The target is glycerol dehydratase from Bacillota: MIIKKPSIFIYTNEPDSAALKETCAGIEEEGLFFELKEMEKSALDELAWHAANDSMLGSGIGIRGNHIALQMRGLDKGYNIQSYQNPTKEQCRKLGANSARAIKKLAFKE

The starting design is an 83-residue minibinder: QSLIEKLMDKLVKKVRKSLPEGKSYDEIKEELKKLVKDVSKKDIKKIRREFLKELQKAQDTDSEKFRENFKIIQILLEILEER

A model of the two together, with the target as the first chain:
Amino acid sequence: MIIKKPSIFIYTNEPDSAALKETCAGIEEEGLFFELKEMEKSALDELAWHAANDSMLGSGIGIRGNHIALQMRGLDKGYNIQSYQNPTKEQCRKLGANSARAIKKLAFKE
Amino acid sequence: QSLIEKLMDKLVKKVRKSLPEGKSYDEIKEELKKLVKDVSKKDIKKIRREFLKELQKAQDTDSEKFRENFKIIQILLEILEER
């Protein structure tokens, strides 16, 4: 039996490196683990939805280029919790933190 | 005002009242469960989708509405999973 560490999933396709770095930092600030996976060419909504649905925690993030989205298991594809095109570093950090705060049942950062 | 809109208004009012009173997530969840007790799964999913639209409009413009709508969405997700 293999016990996997529950993690927030981040599925990427050619992500902007600063966006990815800040998103990961946001999750780390909230004290949860994340797993990264570079995917073949996929739409942002596909990345986010599959990340959330593959995560044991039900929280997932998609990053394609400089477009980022937060998703949760149970929501329809394309109906993301948060998304940004060309996000600032602060927006990426807050979105990352919010992926973890959703699991902790805490208020989102704005 | 449709039945869906009336129910959405009740859900918002309940959360808006409960947060300042310091109620826990689980306490708020139980109150929302009562409000949707006789509501079909189909209608709960429709209400959730409408709250998501409002959530997206509130992002970066209305922090309190953003937080309220997300809490409702999260609780409705859990209610649907339990059914």

The binder's third and fourth helices and their connecting loop cover a site where the target's nonpolar Met72, Leu75, Ile81, Ala102 and Phe108 are bordered by Tyr79, Tyr84 and the charged Asp76, Lys105 and Glu110. All structures and binding effects here are computed, not measured, and may be mistaken. Each candidate makes swaps in the best binder so far, called the reference.

## Candidate 1: R48K, E81A

Following R48K and E81A, predicted affinity falls sharply from that of the starting design. Binder Arg48 hydrogen-bonds to the backbone of target Gly74, while binder Glu81 has no steady contact. The candidate cannot be placed reliably, leaving the cause open.

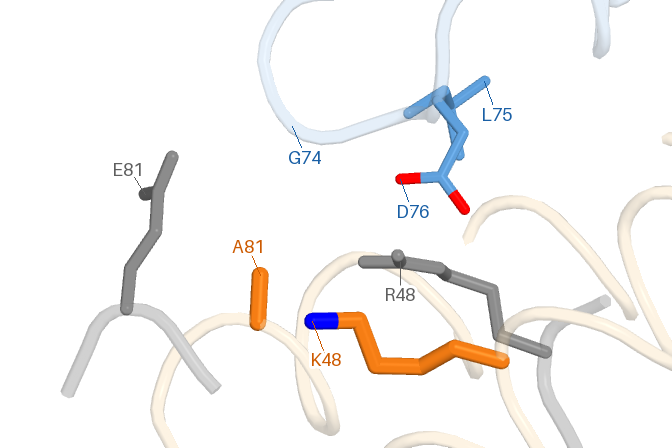
R48K and E81A laid onto the reference pose near target Gly74, Leu75 and Asp76, with old side chains gray, new ones orange and target residues blue. In every panel, a dashed line is a polar contact in that particular model; the text goes by what most predictions agree on, which may be fewer bonds.

## Candidate 2: R49H, L55E

Placed in the reference, R49H and L55E shift modelled binding very unfavorably. Binder Arg49 normally pairs with target Asp76, and binder Leu55 rests on target Ile81. No dependable pose emerges, but burying a carboxylate against isoleucine is plausibly costly.

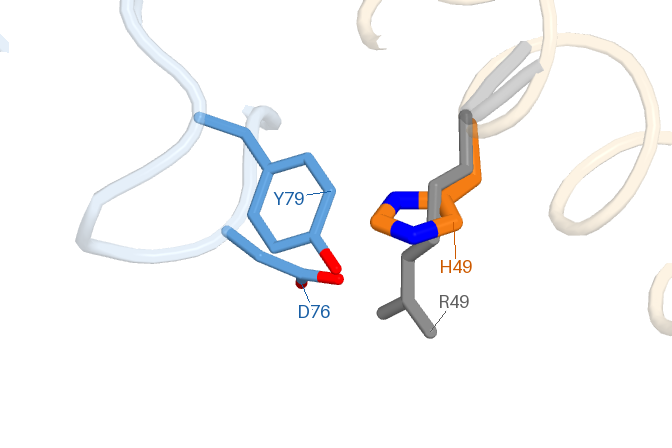
R49H laid onto the reference pose near target Asp76 and Tyr79.

## Candidate 3: K46E, R48K, L52V, K71Q

With K46E, R48K, L52V and K71Q, predicted engagement intensifies greatly. Binder Lys48 keeps the hydrogen bond to target Gly74 and adds packing against Leu75. The smaller Val52 retains target Tyr79 but gives up Leu75 and Ile81, while binder Lys53 now also meets Tyr79. Neither Glu46 nor Gln71 steadily touches the target.

Helix 3 may fit this target loop better, though no swap can be credited alone. All four carry forward in the new reference.

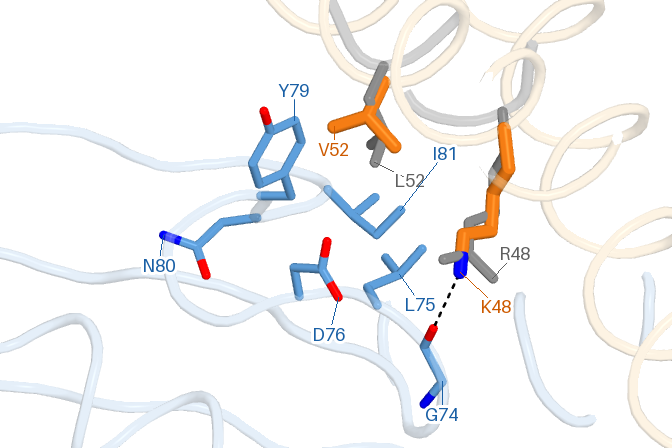
L52V and R48K with target Gly74, Leu75, Tyr79 and Ile81.

## Candidate 4: D60N, F70Y

Adding D60N and F70Y is expected to make binding much weaker. In the reference, Asp60 hydrogen-bonds to target Tyr84, and Phe70 nestles among target Met72, Ile81, Ala102 and Phe108. A hydroxyl may be unwelcome in that greasy pocket, although the new arrangement is uncertain.

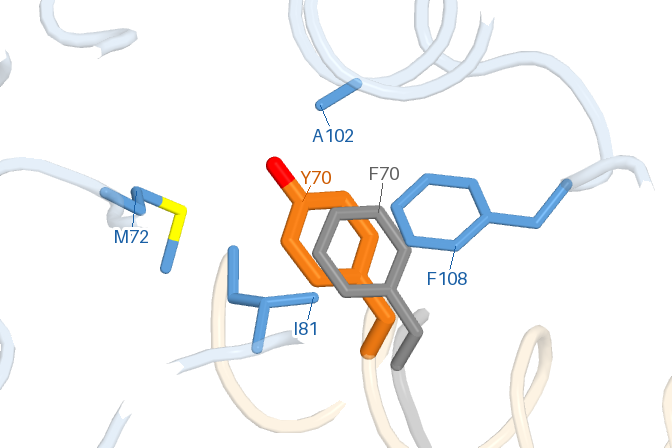
F70Y with target Met72, Ile81, Ala102 and Phe108.

## Candidate 5: D60V, R67H

Computed affinity drops steeply after D60V and R67H. Valine cannot keep Asp60's hydrogen bond to target Tyr84. Binder Arg67 reaches the backbone of target Phe108 and forms a salt bridge with Glu110, whereas the shorter histidine only leans on target Ala107. Either polar loss could matter.

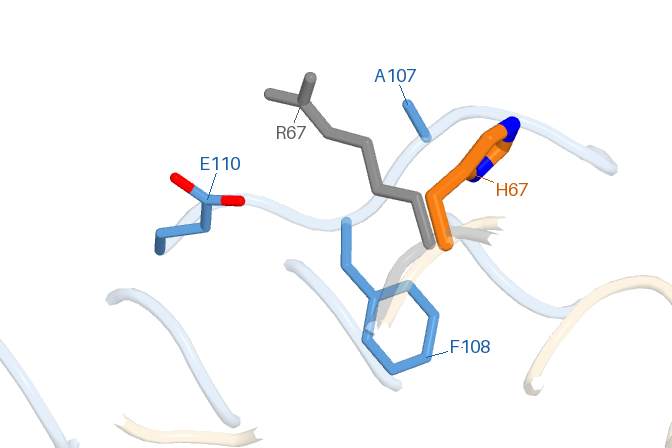
R67H with target Ala107, Phe108 and Glu110.

## Candidate 6: K48Q, E78Y

K48Q and E78Y leave predicted binding about where it was. Gln48 stays against target Leu75 without the hydrogen bond to Gly74, and Tyr78 loses the salt bridge to target Lys105. New contacts may compensate: binder Lys45 pairs with target Asp76, and binder Leu77 meets target Met72. Neither swap is kept.

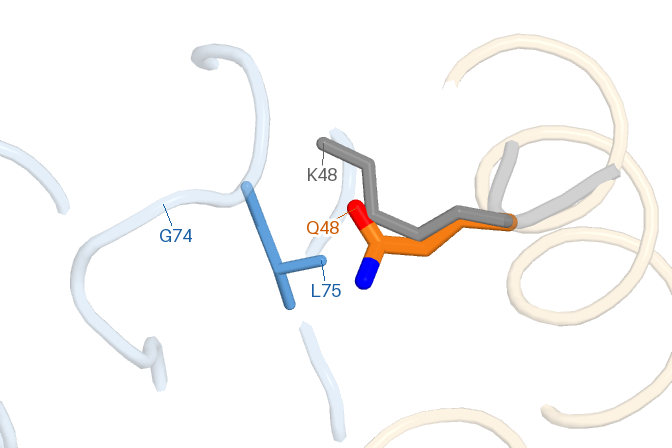
K48Q with target Gly74 and Leu75.

## Candidate 7: R49D, L55A, F66K, R67V

The modelled engagement of the R49D, L55A, F66K and R67V variant fades badly. Its placement is unclear, but the old contacts suggest hazards. Asp49 would face the like charge of target Asp76, Ala55 offers target Ile81 less surface, Lys66 brings charge to target Phe108, and Val67 cannot pair with target Glu110.

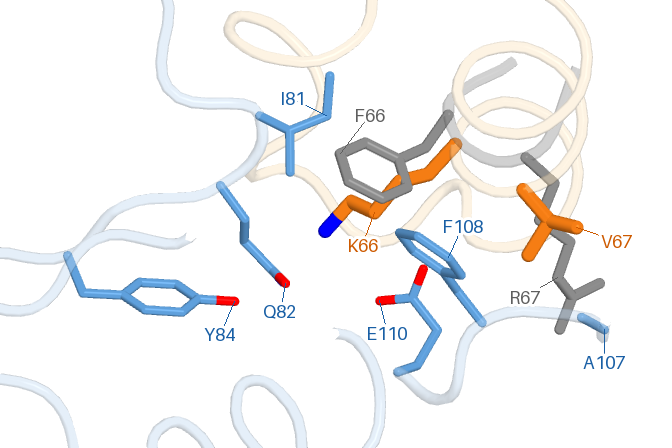
F66K and R67V with target Gln82, Phe108 and Glu110.

## Candidate 8: S63L, I73Q

Introducing S63L and I73Q is predicted to weaken binding greatly. The binder's loop residue Ser63 hydrogen-bonds to target Glu110, which a leucine side chain cannot do. Ile73 only grazes target Leu75, so glutamine might instead disturb the binder's own packing. No trustworthy pose settles the question.

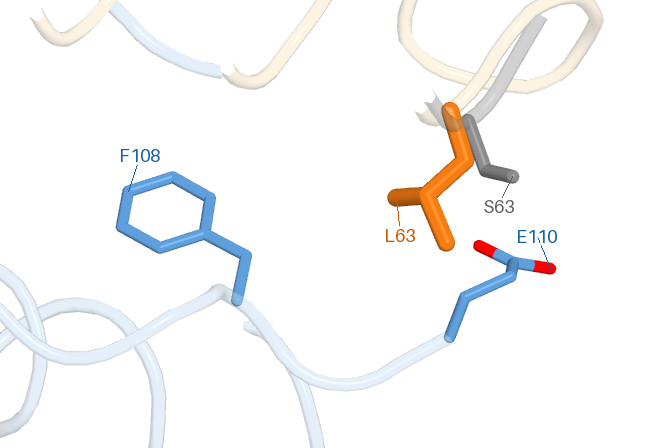
S63L with target Phe108 and Glu110.

## Candidate 9: Y25K, R49G

After Y25K and R49G, predicted affinity decreases substantially. Tyr25, on binder helix 2, lies against target Lys105, which Lys25 merely brushes, perhaps through charge repulsion. Gly49 loses target Asp76 and scarcely reaches Tyr79, and glycine may also loosen the helix. Binder Lys53 and Glu78 lose their contacts too.

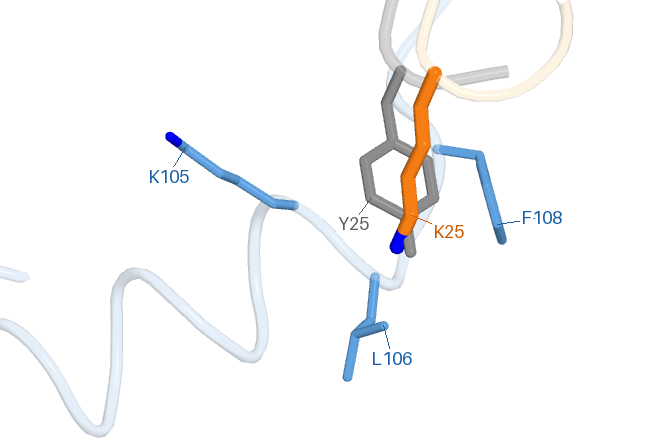
Y25K with target Lys105, Leu106 and Phe108.

## Candidate 10: V52P, K53A

In the reference, V52P and K53A move computed binding strongly for the worse. Both original side chains press against target Tyr79. The new geometry is unresolved, but proline probably distorts helix 3, while alanine offers the ring less cover.

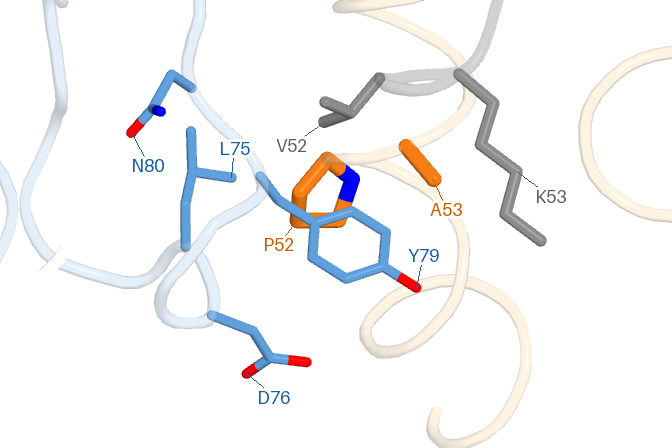
V52P and K53A laid onto the reference pose near target Leu75 and Tyr79.

## Candidate 11: R49V, F66V

With R49V and F66V, engagement is expected to fade markedly. Val49 keeps target Tyr79 but not the salt bridge to Asp76, and Val66 keeps target Phe108 but not Gln82. The lost aromatic bulk may hurt, as may valine's modest tendency to form helices.

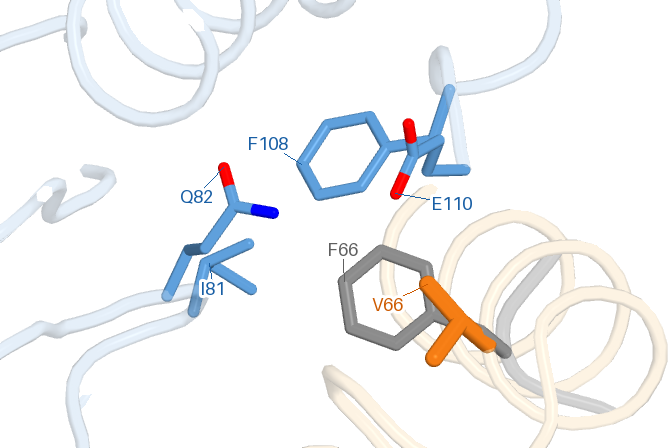
F66V with target Ile81, Gln82 and Phe108.

## Candidate 12: L55D, Q56N

Adding L55D and Q56N makes modelled binding far weaker. Leu55 covers target Ile81, and Gln56 hydrogen-bonds to the backbone of target Asn80. Without a reliable pose, the inference is that an acid again suits Ile81 poorly, and that asparagine may fall short of its partner.

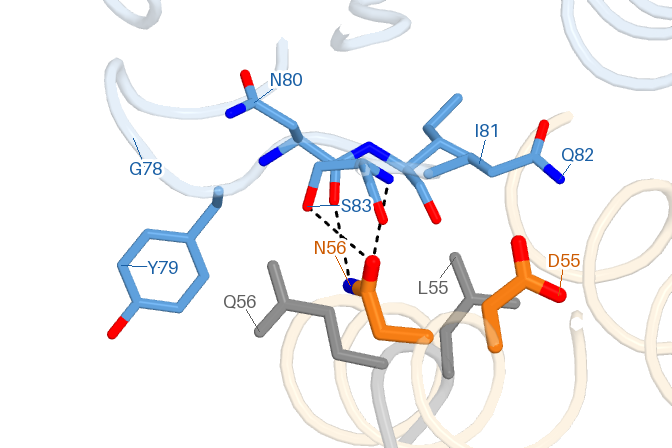
Q56N and L55D with target Asn80 and Ile81.

## Candidate 13: Q59Y, S63Y

Predicted affinity plunges following Q59Y and S63Y. Binder Gln59 lies along the target strand at Gln82 and Tyr84, hydrogen-bonding to the Ser83 backbone, while binder Ser63 bonds to target Glu110. Two bulky rings may crowd the binder's loop, though their positions are uncertain.

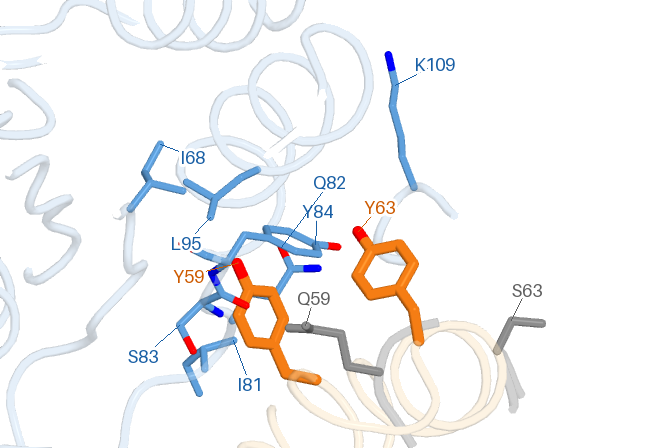
Q59Y and S63Y laid onto the reference pose near target Gln82, Ser83 and Tyr84.

## Candidate 14: E46K, K48R, E54I, F66G

E46K, K48R, E54I and F66G shift predicted binding far downward. The first two restore starting residues, and Glu54 has no steady target partner. Gly66 removes the ring that meets target Gln82 and Phe108 and could destabilize helix 4, but no convincing pose is available to check this.

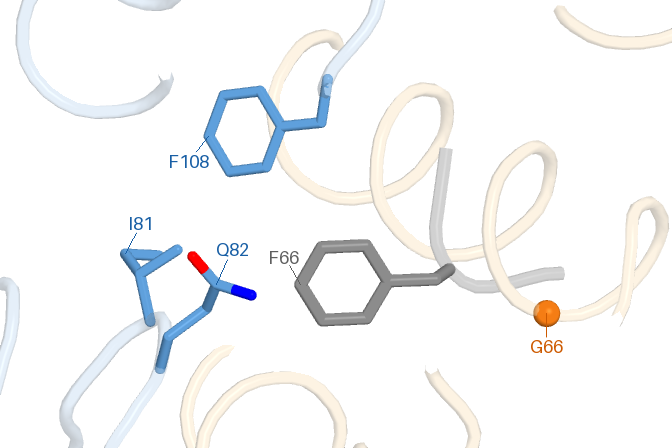
F66G laid onto the reference pose near target Ile81, Gln82 and Phe108.

## Candidate 15: L3F, F66A, Q74T, E78D

The computed engagement of the L3F, F66A, Q74T and E78D variant fades severely. Leu3 makes no lasting target contact. The other swaps shorten helix 4 side chains that together meet target Gln82, Ala102, Lys105 and Phe108. The placement is unreliable, though losing binder Phe66 is a recurring suspect.

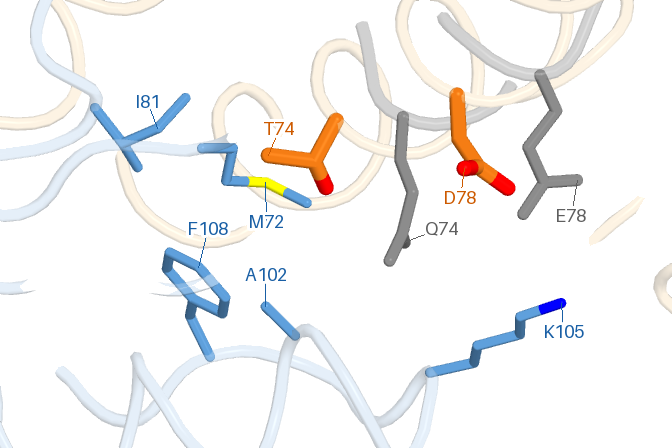
Q74T and E78D laid onto the reference pose near target Ala102 and Lys105.

## Candidate 16: L32V, R49H

Adding L32V and R49H is expected to make little difference to binding. Binder position 32 has no steady contact either way. His49 keeps target Tyr79 while losing the salt bridge to Asp76, so that bridge appears dispensable here. This casts suspicion on L55E in candidate 2. The reference is unchanged.

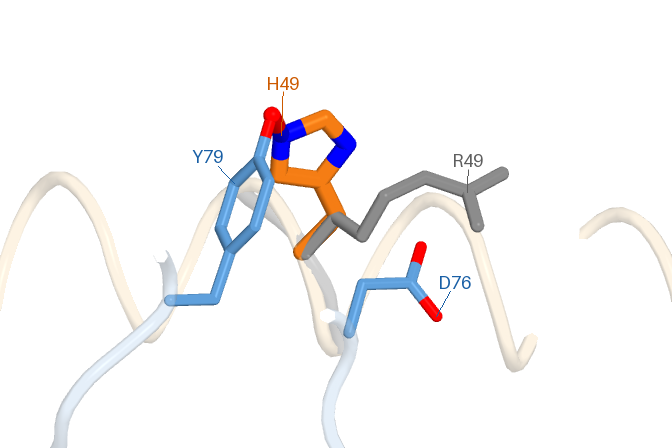
R49H with target Asp76 and Tyr79.

## Candidate 17: Q1M, Q74T

Following Q1M and Q74T, predicted affinity increases. Binder position 1 makes no steady contact. Gln74 hydrogen-bonds to the backbone of target Ala102 and rests on Lys105, whereas the compact Thr74 tucks against target Met72 and Ala102.

The pose shifts, bringing binder Tyr25 and Ile28 onto target Phe108 and binder Val52 onto target Ile81. Binder Lys53, Asp60 and Ser63 lose their packing against target Tyr79, Tyr84 and Glu110, respectively. Threonine may permit a closer nonpolar fit, although it is never tested alone and does not rescue candidate 15. Both swaps are kept.

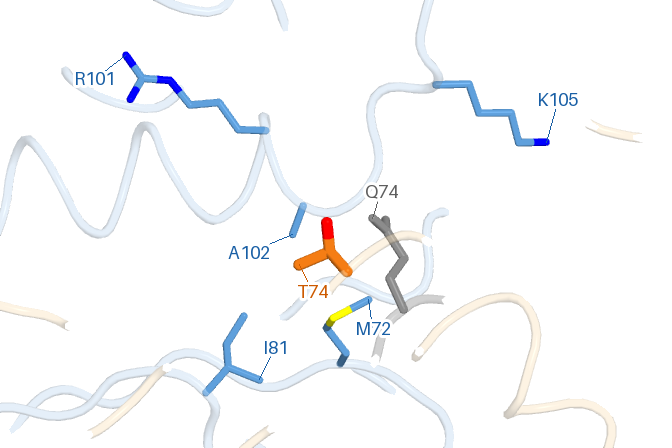
Q74T with target Met72, Ala102 and Lys105.

## What the target wants

Candidate 17 is the best design overall, predicted to bind far better than the start. It carries Q1M, K46E, R48K, L52V, K71Q and Q74T.

Its sequence is: MSLIEKLMDKLVKKVRKSLPEGKSYDEIKEELKKLVKDVSKKDIKEIKREFVKELQKAQDTDSEKFRENFQIITILLEILEER

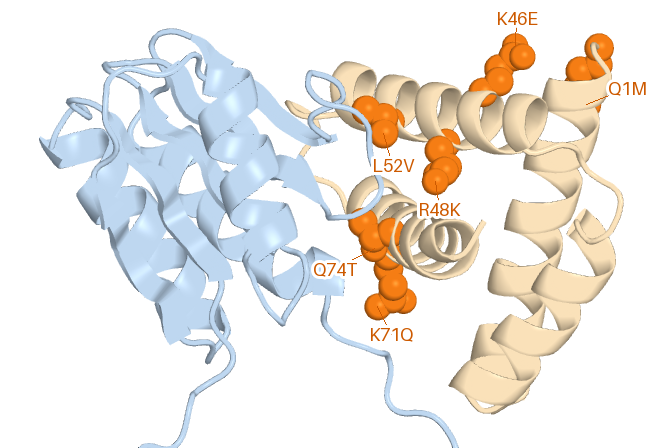
The final complex, with the target pale blue, the binder pale orange and side chains that differ from the start as orange spheres.

The predictions favor a closely fitted, largely nonpolar center. Binder Val52 and Leu55 cover target Ile81, with the valine also reaching Leu75 and Tyr79. Binder Phe70, Thr74 and Leu77 fill the surface around target Met72 and Ala102, while binder Leu19, Tyr25 and Ile28 gather around target Phe108. Compact side chains appear to suit positions 52 and 74.

At the rim, they favor polar side chains with enough reach. Binder Lys48, Gln56 and Gln59 hydrogen-bond to the target backbone, and binder Asp60 to target Tyr84 and Gln91. Binder Asp62 and Glu81 pair with target Lys94 and Arg73, respectively. Position 49 accepts arginine or histidine against target Tyr79, and the salt bridges from positions 49 and 78 seem negotiable.

The predictions argue against acids at binder position 55, a hydroxyl on the ring at 70, bulky replacements at 59 and 63, and proline or glycine in the contacting helices. Binder Phe66 is also worth keeping, since every candidate replacing it fares much worse, although the final contacts do not explain why. Because the swaps always come in groups, each of these preferences remains an inference.